# Substitutions in a minibinder directed at a bacterial protein-tyrosine-phosphatase

A tryptophan in the last helix of the target, a protein-tyrosine-phosphatase from Gammaproteobacteria, marked the site studied here. It belonged to a hydrophobic patch bordered by charged side chains, against which a helical minibinder of 76 residues was modelled. All structures and outcomes were computed, so every statement about binding is a prediction rather than a measurement.

Target sequence: MFQHLLVVCTGNICRSPVGEAMLKASLPGRHVESAGLGALVGHGVEPTARELAEAEGLDVEAHQARQITQEMLQSADLILVMSEGQRRAIGEMAPAALGKTMLIGRWLDGGKGLEIPDPYRKSPEAFEHVHRMLKEAAASWAAKI

Starting binder sequence: MSKKEIEKALAELEIYSYNLKDVLKYAKKDKDAKKELKKIAKYLDSIIDELLKNGVKEAKKYYKKLKKIFKEVEKQ

Folding the sequences together gives this model.
Amino acid sequence: MFQHLLVVCTGNICRSPVGEAMLKASLPGRHVESAGLGALVGHGVEPTARELAEAEGLDVEAHQARQITQEMLQSADLILVMSEGQRRAIGEMAPAALGKTMLIGRWLDGGKGLEIPDPYRKSPEAFEHVHRMLKEAAASWAAKI
Amino acid sequence: MSKKEIEKALAELEIYSYNLKDVLKYAKKDKDAKKELKKIAKYLDSIIDELLKNGVKEAKKYYKKLKKIFKEVEKQ
Repeated sequence: MFQHLLVVCTGNICRSPVGEAMLKASLPGRHVESAGLGALVGHGVEPTARELAEAEGLDVEAHQARQITQEMLQSADLILVMSEGQRRAIGEMAPAALGKTMLIGRWLDGGKGLEIPDPYRKSPEAFEHVHRMLKEAAASWAAKI
Repeated sequence: MSKKEIEKALAELEIYSYNLKDVLKYAKKDKDAKKELKKIAKYLDSIIDELLKNGVKEAKKYYKKLKKIFKEVEKQ
């Protein structure tokens, strides 16, 4: 039923491309892509995030950050954001898309939901923490849908 | 309905139900959001009906939530 997934963060370099890769691996046959609300257009995955993804066999080498568009929001069946602020931003820019917009961490913390913090320009430990959260989040969505 | 179809339908109900309060808020002030909410409500109502026909009692908890939303949408 949810065939087209759009994973969203701000820069489209630290979180959403990794979440995209994890969901692709867990949901073969689904169409998964990612974009940013304030993307660093044309940039690849942040080097620390890339190293963590590659260590697990995820291929993110071809990724180029891109700015979210109304067309992407309309064509997605499910939009997965990192934070409540990003969910609100989607609601403001595309109110019709809000009903299919969920936290990627919705099922974490025993089902209470967790936001995925932005590790950009932070410690390697912050990136490792975010990586683990994204992995658990992607697995939880794969089990759900 | 197969077991897989039932599970997927219940997941859709849960996902769309999660956002209903906020979606209704936007639907009160945005024509496109209201139009989309009407489409979603109709779709979910049909899923609930099908699940109930197949003896899936879990669908009843979503029935109450959606009837509230449907009433709000009909008023506008």

Binder helix 1 ran across the site, while the following loop and helix 2 lay near the target's Pro95 and Ala96. Each variant was made from, and compared with, the best design then available, termed the template. All substitutions were in the binder.

## 1. p.Glu12Ala

The binder was changed by p.Glu12Ala, at a helix 1 position that rested against the target's Phe2. What followed for predicted binding was enhancement, and the variant became the template.

Alanine kept the Phe2 contact, and binder Ile15 reached the target's Leu78. Elsewhere, binder Lys8 lost a hydrogen bond to the backbone of target Ile145, Glu14 its salt bridge to target Lys144, and Tyr18 its contact with target Arg106. The gain despite these losses suggested that an uncharged residue suited the aromatic neighbour better than a carboxylate.

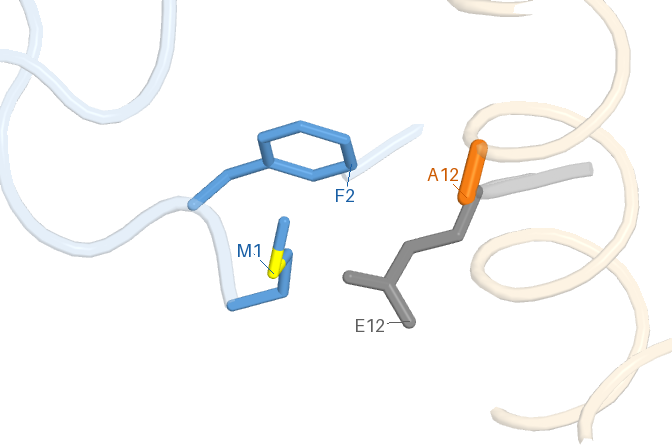
The p.Glu12Ala substitution beside target Met1 and Phe2, with the old side chain in gray, the new one in orange and target residues in blue. In every panel, a dashed line is a polar contact in that particular model; the discussion ignores those that don't recur across predictions.

## 2. p.Glu14Leu

In the template, Glu14 of helix 1 lay against the target's Trp107 and formed a salt bridge with its Arg106. The substitution p.Glu14Leu was expected to weaken binding, and was not kept.

Leucine preserved the tryptophan contact but could not pair with arginine. Hydrophobic contact alone was apparently insufficient at this basic edge of the site.

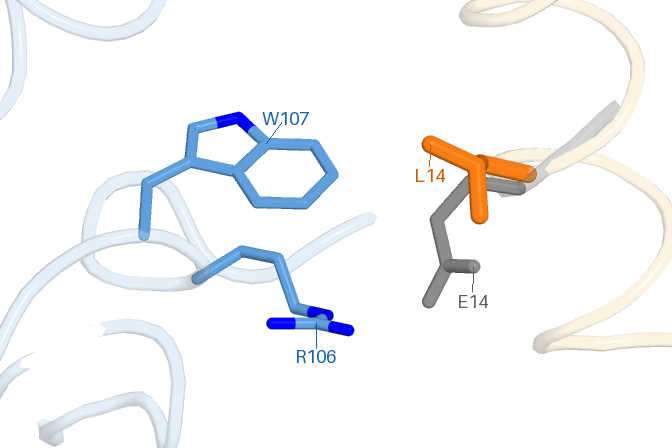
The p.Glu14Leu substitution with target Arg106 and Trp107.

## 3. p.Tyr18Asp and p.Ala33Ile

Tyr18 of helix 1 touched the target's Arg87 and Met102, and Ala33 of helix 2 touched its Pro95. When p.Tyr18Asp and p.Ala33Ile were introduced together, the computed verdict was severe impairment, and both were discarded.

The variant could not be placed reliably on the target. Aspartate may have been too short to cover Met102, or branched isoleucine may have crowded Pro95, but the effects could not be separated.

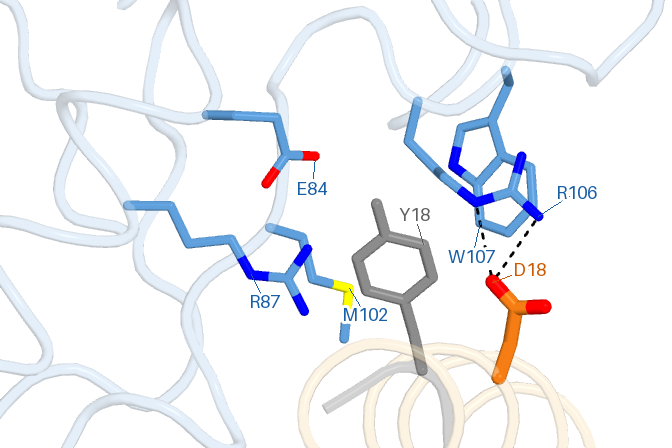
The p.Tyr18Asp substitution among target Glu84, Arg87, Met102, Arg106 and Trp107.

## 4. p.Ile15Trp and p.Asp30Gly

The substitution p.Ile15Trp altered a helix 1 residue nestled among the target's Phe2, Leu78, Met102 and Trp141, while p.Asp30Gly altered a loop residue touching its Pro95. In predicted standing, the pair fell far below the template and was rejected.

No trustworthy arrangement of the complex emerged. An indole could have overfilled the hydrophobic patch, and glycine could have loosened the loop; either or both might have been responsible.

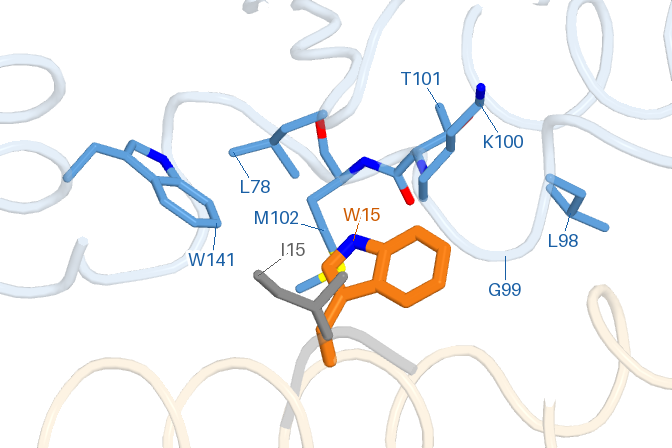
The p.Ile15Trp variant laid onto the earlier design's pose, near target Leu78, Met102 and Trp141.

## 5. p.Ile15Phe

The same isoleucine, with the same hydrophobic partners, was changed by p.Ile15Phe alone. The modelled consequence was a large loss of binding, so isoleucine remained.

Phenylalanine retained those partners and reached target Lys100, while binder Ile40 met target Gly99. However, binder Ala12 left target Phe2, and binder Asn19 lost both its contact with target Leu98 and its hydrogen bond to that residue's backbone. The larger ring probably displaced helix 1, gaining contacts at the expense of fit.

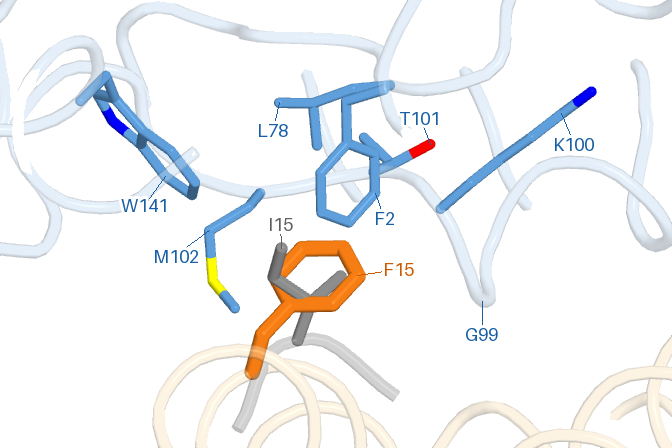
The p.Ile15Phe substitution among target Phe2, Leu78, Lys100, Met102 and Trp141.

## 6. p.Glu36Trp

Glu36 of helix 2 lay against the target's Ala96. The substitution p.Glu36Trp was expected to improve binding, and it entered the template.

Tryptophan covered both Ala96 and Gly99 of the target, whose small size plausibly left room for a broad ring. Helix 1 also adjusted. Binder Ala12 met target Met1, Glu14 regained target Lys144, and Tyr16 exchanged target Gly99 for Phe2, although Ile15 lost touch with target Leu78 and Met102.

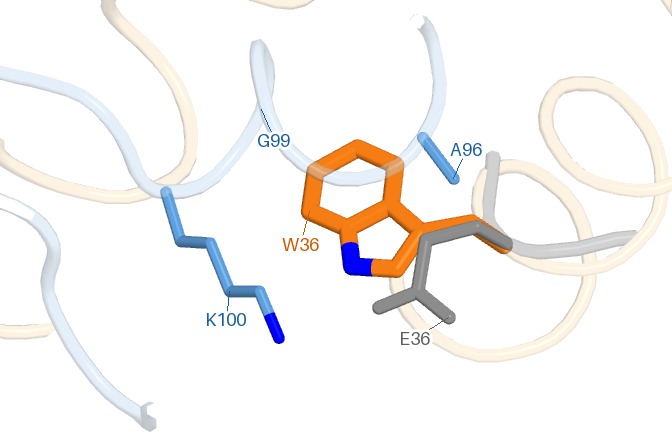
The p.Glu36Trp substitution with target Ala96, Gly99 and Lys100.

## 7. p.Ala11Gly

Ala11 of helix 1 rested on the target's Lys144. With p.Ala11Gly introduced, the predicted verdict was impairment, and alanine was retained.

Glycine only grazed the lysine. Removing the methyl group probably cost a small nonpolar contact, and glycine's flexibility may also have destabilised the helix.

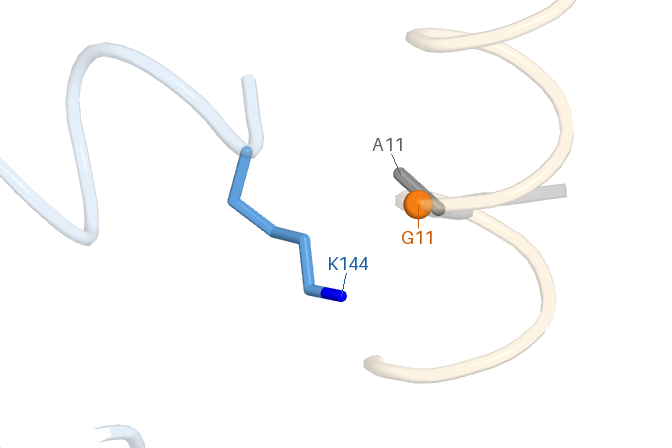
The p.Ala11Gly substitution beside target Lys144.

## 8. p.Asp22Trp

The substitution p.Asp22Trp replaced a helix 1 residue that formed a salt bridge with the target's Arg87. It underperformed the template in predicted binding and was set aside.

Tryptophan found no lasting partner, and binder Asp30 lost its contact with target Pro95. The ring apparently offered nothing to replace the charge pair.

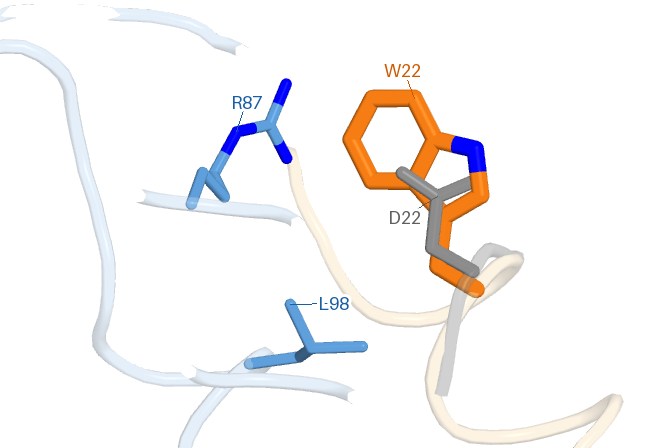
The p.Asp22Trp substitution with target Arg87 and Leu98.

## 9. p.Asp22His

The binder was next changed by p.Asp22His, at the same partner of target Arg87. What followed for modelled binding was impairment, and aspartate stayed.

Histidine merely brushed target Leu98, and binder Asn19 lost its hydrogen bond to Arg87. Since a smaller, polar ring also fell short, the missing negative charge was a likelier explanation than bulk alone.

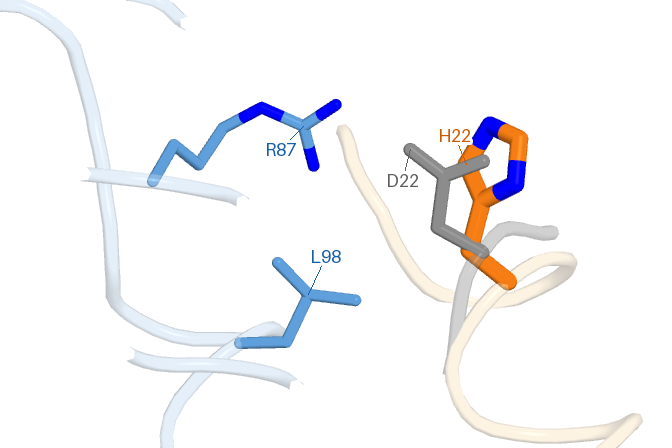
The p.Asp22His substitution with target Arg87 and Leu98.

## 10. p.Ala12Phe

Ala12 of helix 1 now touched the target's Met1 and Phe2. The substitution p.Ala12Phe was expected to leave binding about as it was, and the template was unchanged.

Phenylalanine touched the same residues. This position seemed to accept small or large nonpolar side chains, so the earlier benefit of alanine probably came from removing glutamate rather than from reducing size.

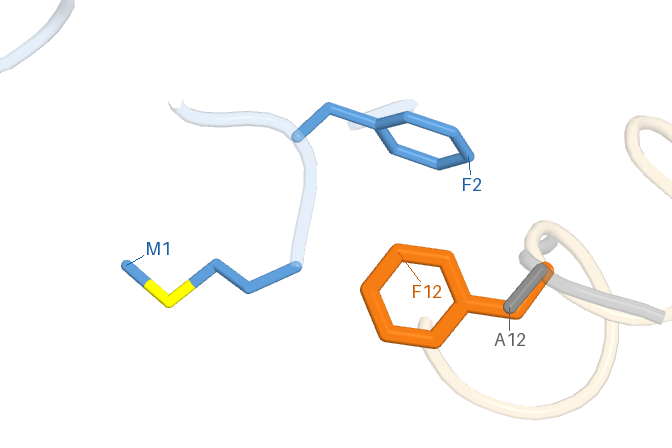
The p.Ala12Phe substitution beside target Met1 and Phe2.

## 11. p.Asp30Leu

Asp30, in the loop between the binder's helices, touched the target's Pro95. When p.Asp30Leu was introduced, the computed verdict was severe impairment, and it was not adopted.

Leucine still touched Pro95. Binder Ile15 regained target Met102, while binder Tyr16 lost a hydrogen bond to the backbone of target Asp77. These changes did not readily explain so large an effect. Aspartate often stabilises turns and helix starts, so a role in shaping the loop was possible.

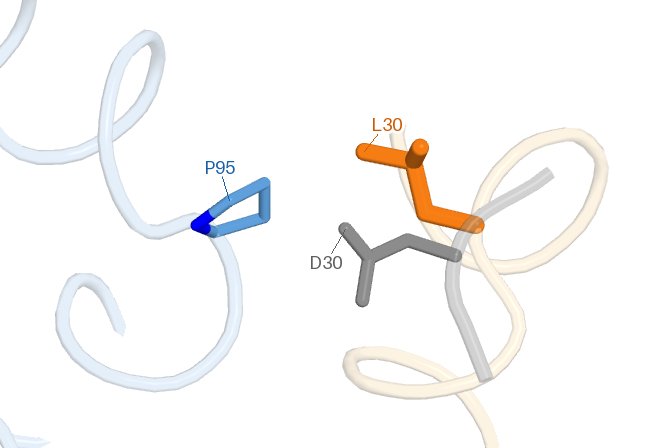
The p.Asp30Leu substitution beside target Pro95.

## 12. p.Tyr18Glu and p.Tyr26Lys

In helix 1, p.Tyr18Glu replaced a residue lying on the target's Met102 and Arg106, and p.Tyr26Lys replaced one lying on its Gly91, Pro95 and Leu98. The pair outperformed the template in predicted binding, and both were carried forward.

Glu18 kept the tyrosine's contacts and added a salt bridge with Arg106. Lys26 gave up Gly91 but retained Pro95 and Leu98, and paired with target Glu92. Binder Asn19 no longer packed against Leu98. Each new side chain could lay its methylene groups on nonpolar surface while reaching an opposite charge, a plausible benefit that could not be credited to either separately.

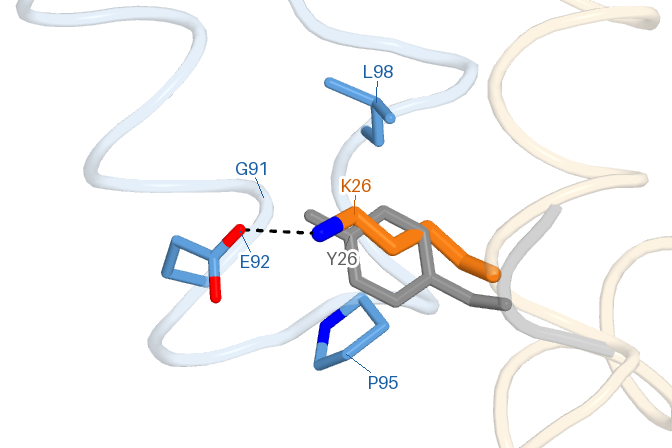
The p.Tyr26Lys substitution with target Gly91, Glu92, Pro95 and Leu98.

## 13. p.Glu14Ser and p.Ala33Arg

The binder was changed by p.Glu14Ser, at the helix 1 residue touching target Trp107 and paired with target Lys144, and by p.Ala33Arg, at the helix 2 residue touching target Pro95. Predicted binding deteriorated sharply, and neither was kept.

The position of the binder became uncertain. Serine removed a charge that had already appeared useful, and arginine may have been too large beside the proline. Both variants that enlarged residue 33 fared very poorly, but each carried a second substitution.

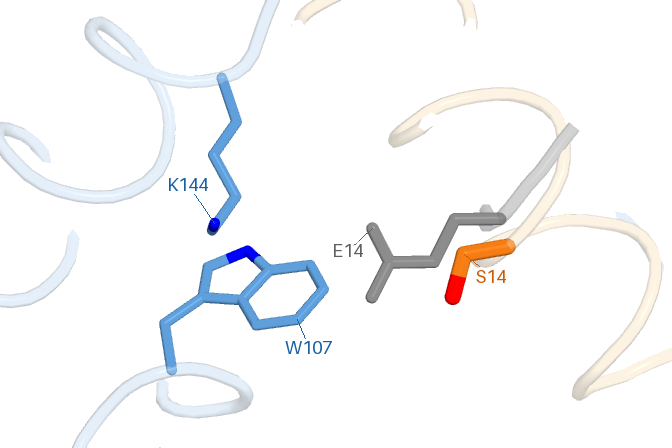
The p.Glu14Ser substitution with target Trp107 and Lys144.

## 14. p.Asn19Arg

Asn19 of helix 1 lay against the target's Gly99 and made hydrogen bonds to its Arg87 and to the backbone of its Leu98 and Thr101. The substitution p.Asn19Arg was expected to weaken binding greatly, and was rejected.

Arginine formed a salt bridge with target Glu84 and touched Gly99 and Met102, but pressed against the like-charged Arg87 and made none of the former hydrogen bonds. Binder Lys8 also lost its hold on target Ile145. A new charge pair apparently could not replace a short amide fitted to the target's backbone.

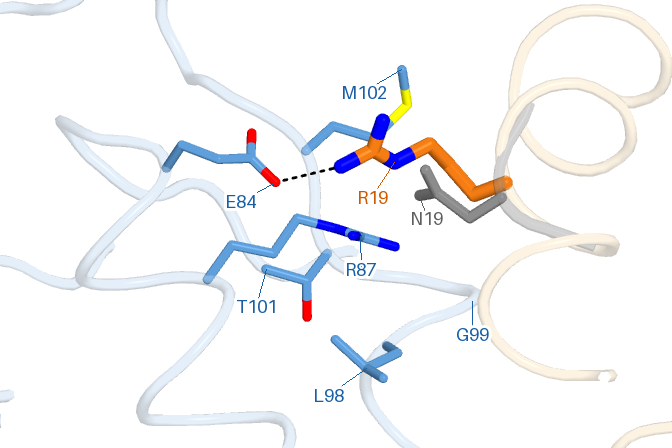
The p.Asn19Arg substitution among target Glu84, Arg87, Leu98, Gly99, Thr101 and Met102.

## 15. p.Asp22Glu and p.Ala41Leu

Asp22 of helix 1 paired with the target's Arg87 and touched its Leu98, whereas Ala41 of helix 2 had no persistent target contact. With p.Asp22Glu and p.Ala41Leu introduced, the predicted verdict was improvement, and both joined the template.

Glu22 kept the salt bridge but not the Leu98 contact, Leu41 likewise found no steady partner on the target, and binder Asn19 left target Gly99. The contacts therefore did not explain the gain. Glutamate's greater reach and helix propensity, or leucine's packing within the binder, might have contributed.

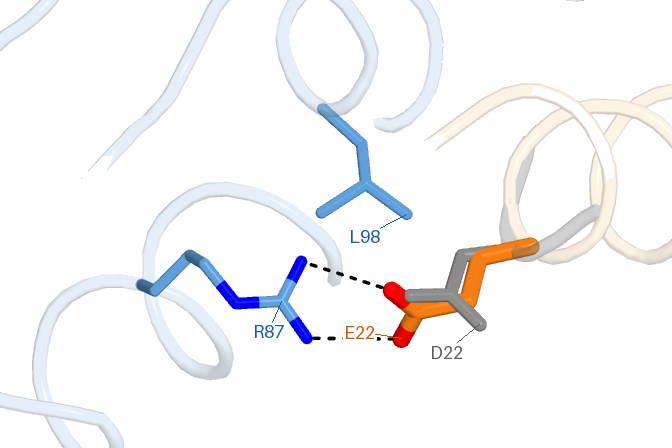
The p.Asp22Glu substitution with target Arg87 and Leu98.

## 16. p.Glu7His

The substitution p.Glu7His altered a helix 1 residue with no consistent target contact. It roughly matched the template in predicted binding and was not retained.

Histidine made hydrogen bonds to the backbone of target Ala143 and Lys144. At this peripheral position, such bonds may have offered little over those available from water.

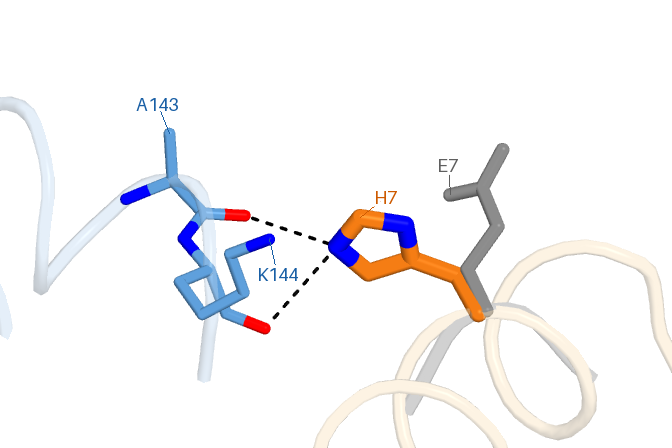
The p.Glu7His substitution with target Ala143 and Lys144.

## The final design and the preferences of the site

The best design was variant 15, which carried p.Glu12Ala, p.Tyr18Glu, p.Asp22Glu, p.Tyr26Lys, p.Glu36Trp and p.Ala41Leu. It was predicted to bind far better than the starting design, with a confidently modelled interface.

Final binder sequence: MSKKEIEKALAALEIYSENLKEVLKKAKKDKDAKKWLKKILKYLDSIIDELLKNGVKEAKKYYKKLKKIFKEVEKQ

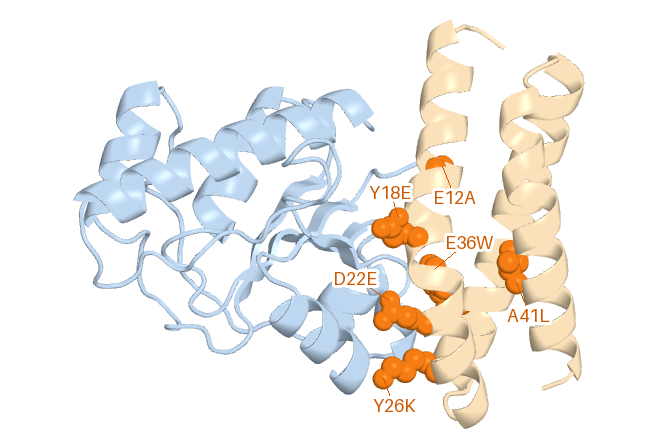
The whole final complex, with the target in pale blue, the binder in pale orange and side chains that differ from the start as orange spheres.

At the centre, the predictions favoured binder Ile15 against target Phe2, Met102 and Trp141, and binder Asn19 bonded to the backbone of target Leu98 and Thr101. Binder Tyr16, at target Phe2, Lys100 and Asp77, and Val23, at target Leu98, supported this core but were never varied.

Around it, the predictions favoured complementary charges: acidic binder residues at 14, 18 and 22, facing target Lys144, Arg106 and Arg87 respectively, and lysine at 26, facing target Glu92. The evidence was firmest for 14 and 22, since the charges at 18 and 26 were introduced together. At the margins, the preferred binder residues were alanine at 11, a nonpolar residue at 12, tryptophan at 36 over target Gly99, and aspartate at 30 beside target Pro95.

The predictions argued against aromatic bulk at binder position 15, arginine at 19, glycine at 11, leucine at 30 and loss of the acid at 14 or 22. More tentatively, they also argued against enlarging the binder's Ala33 where it met the target's Pro95.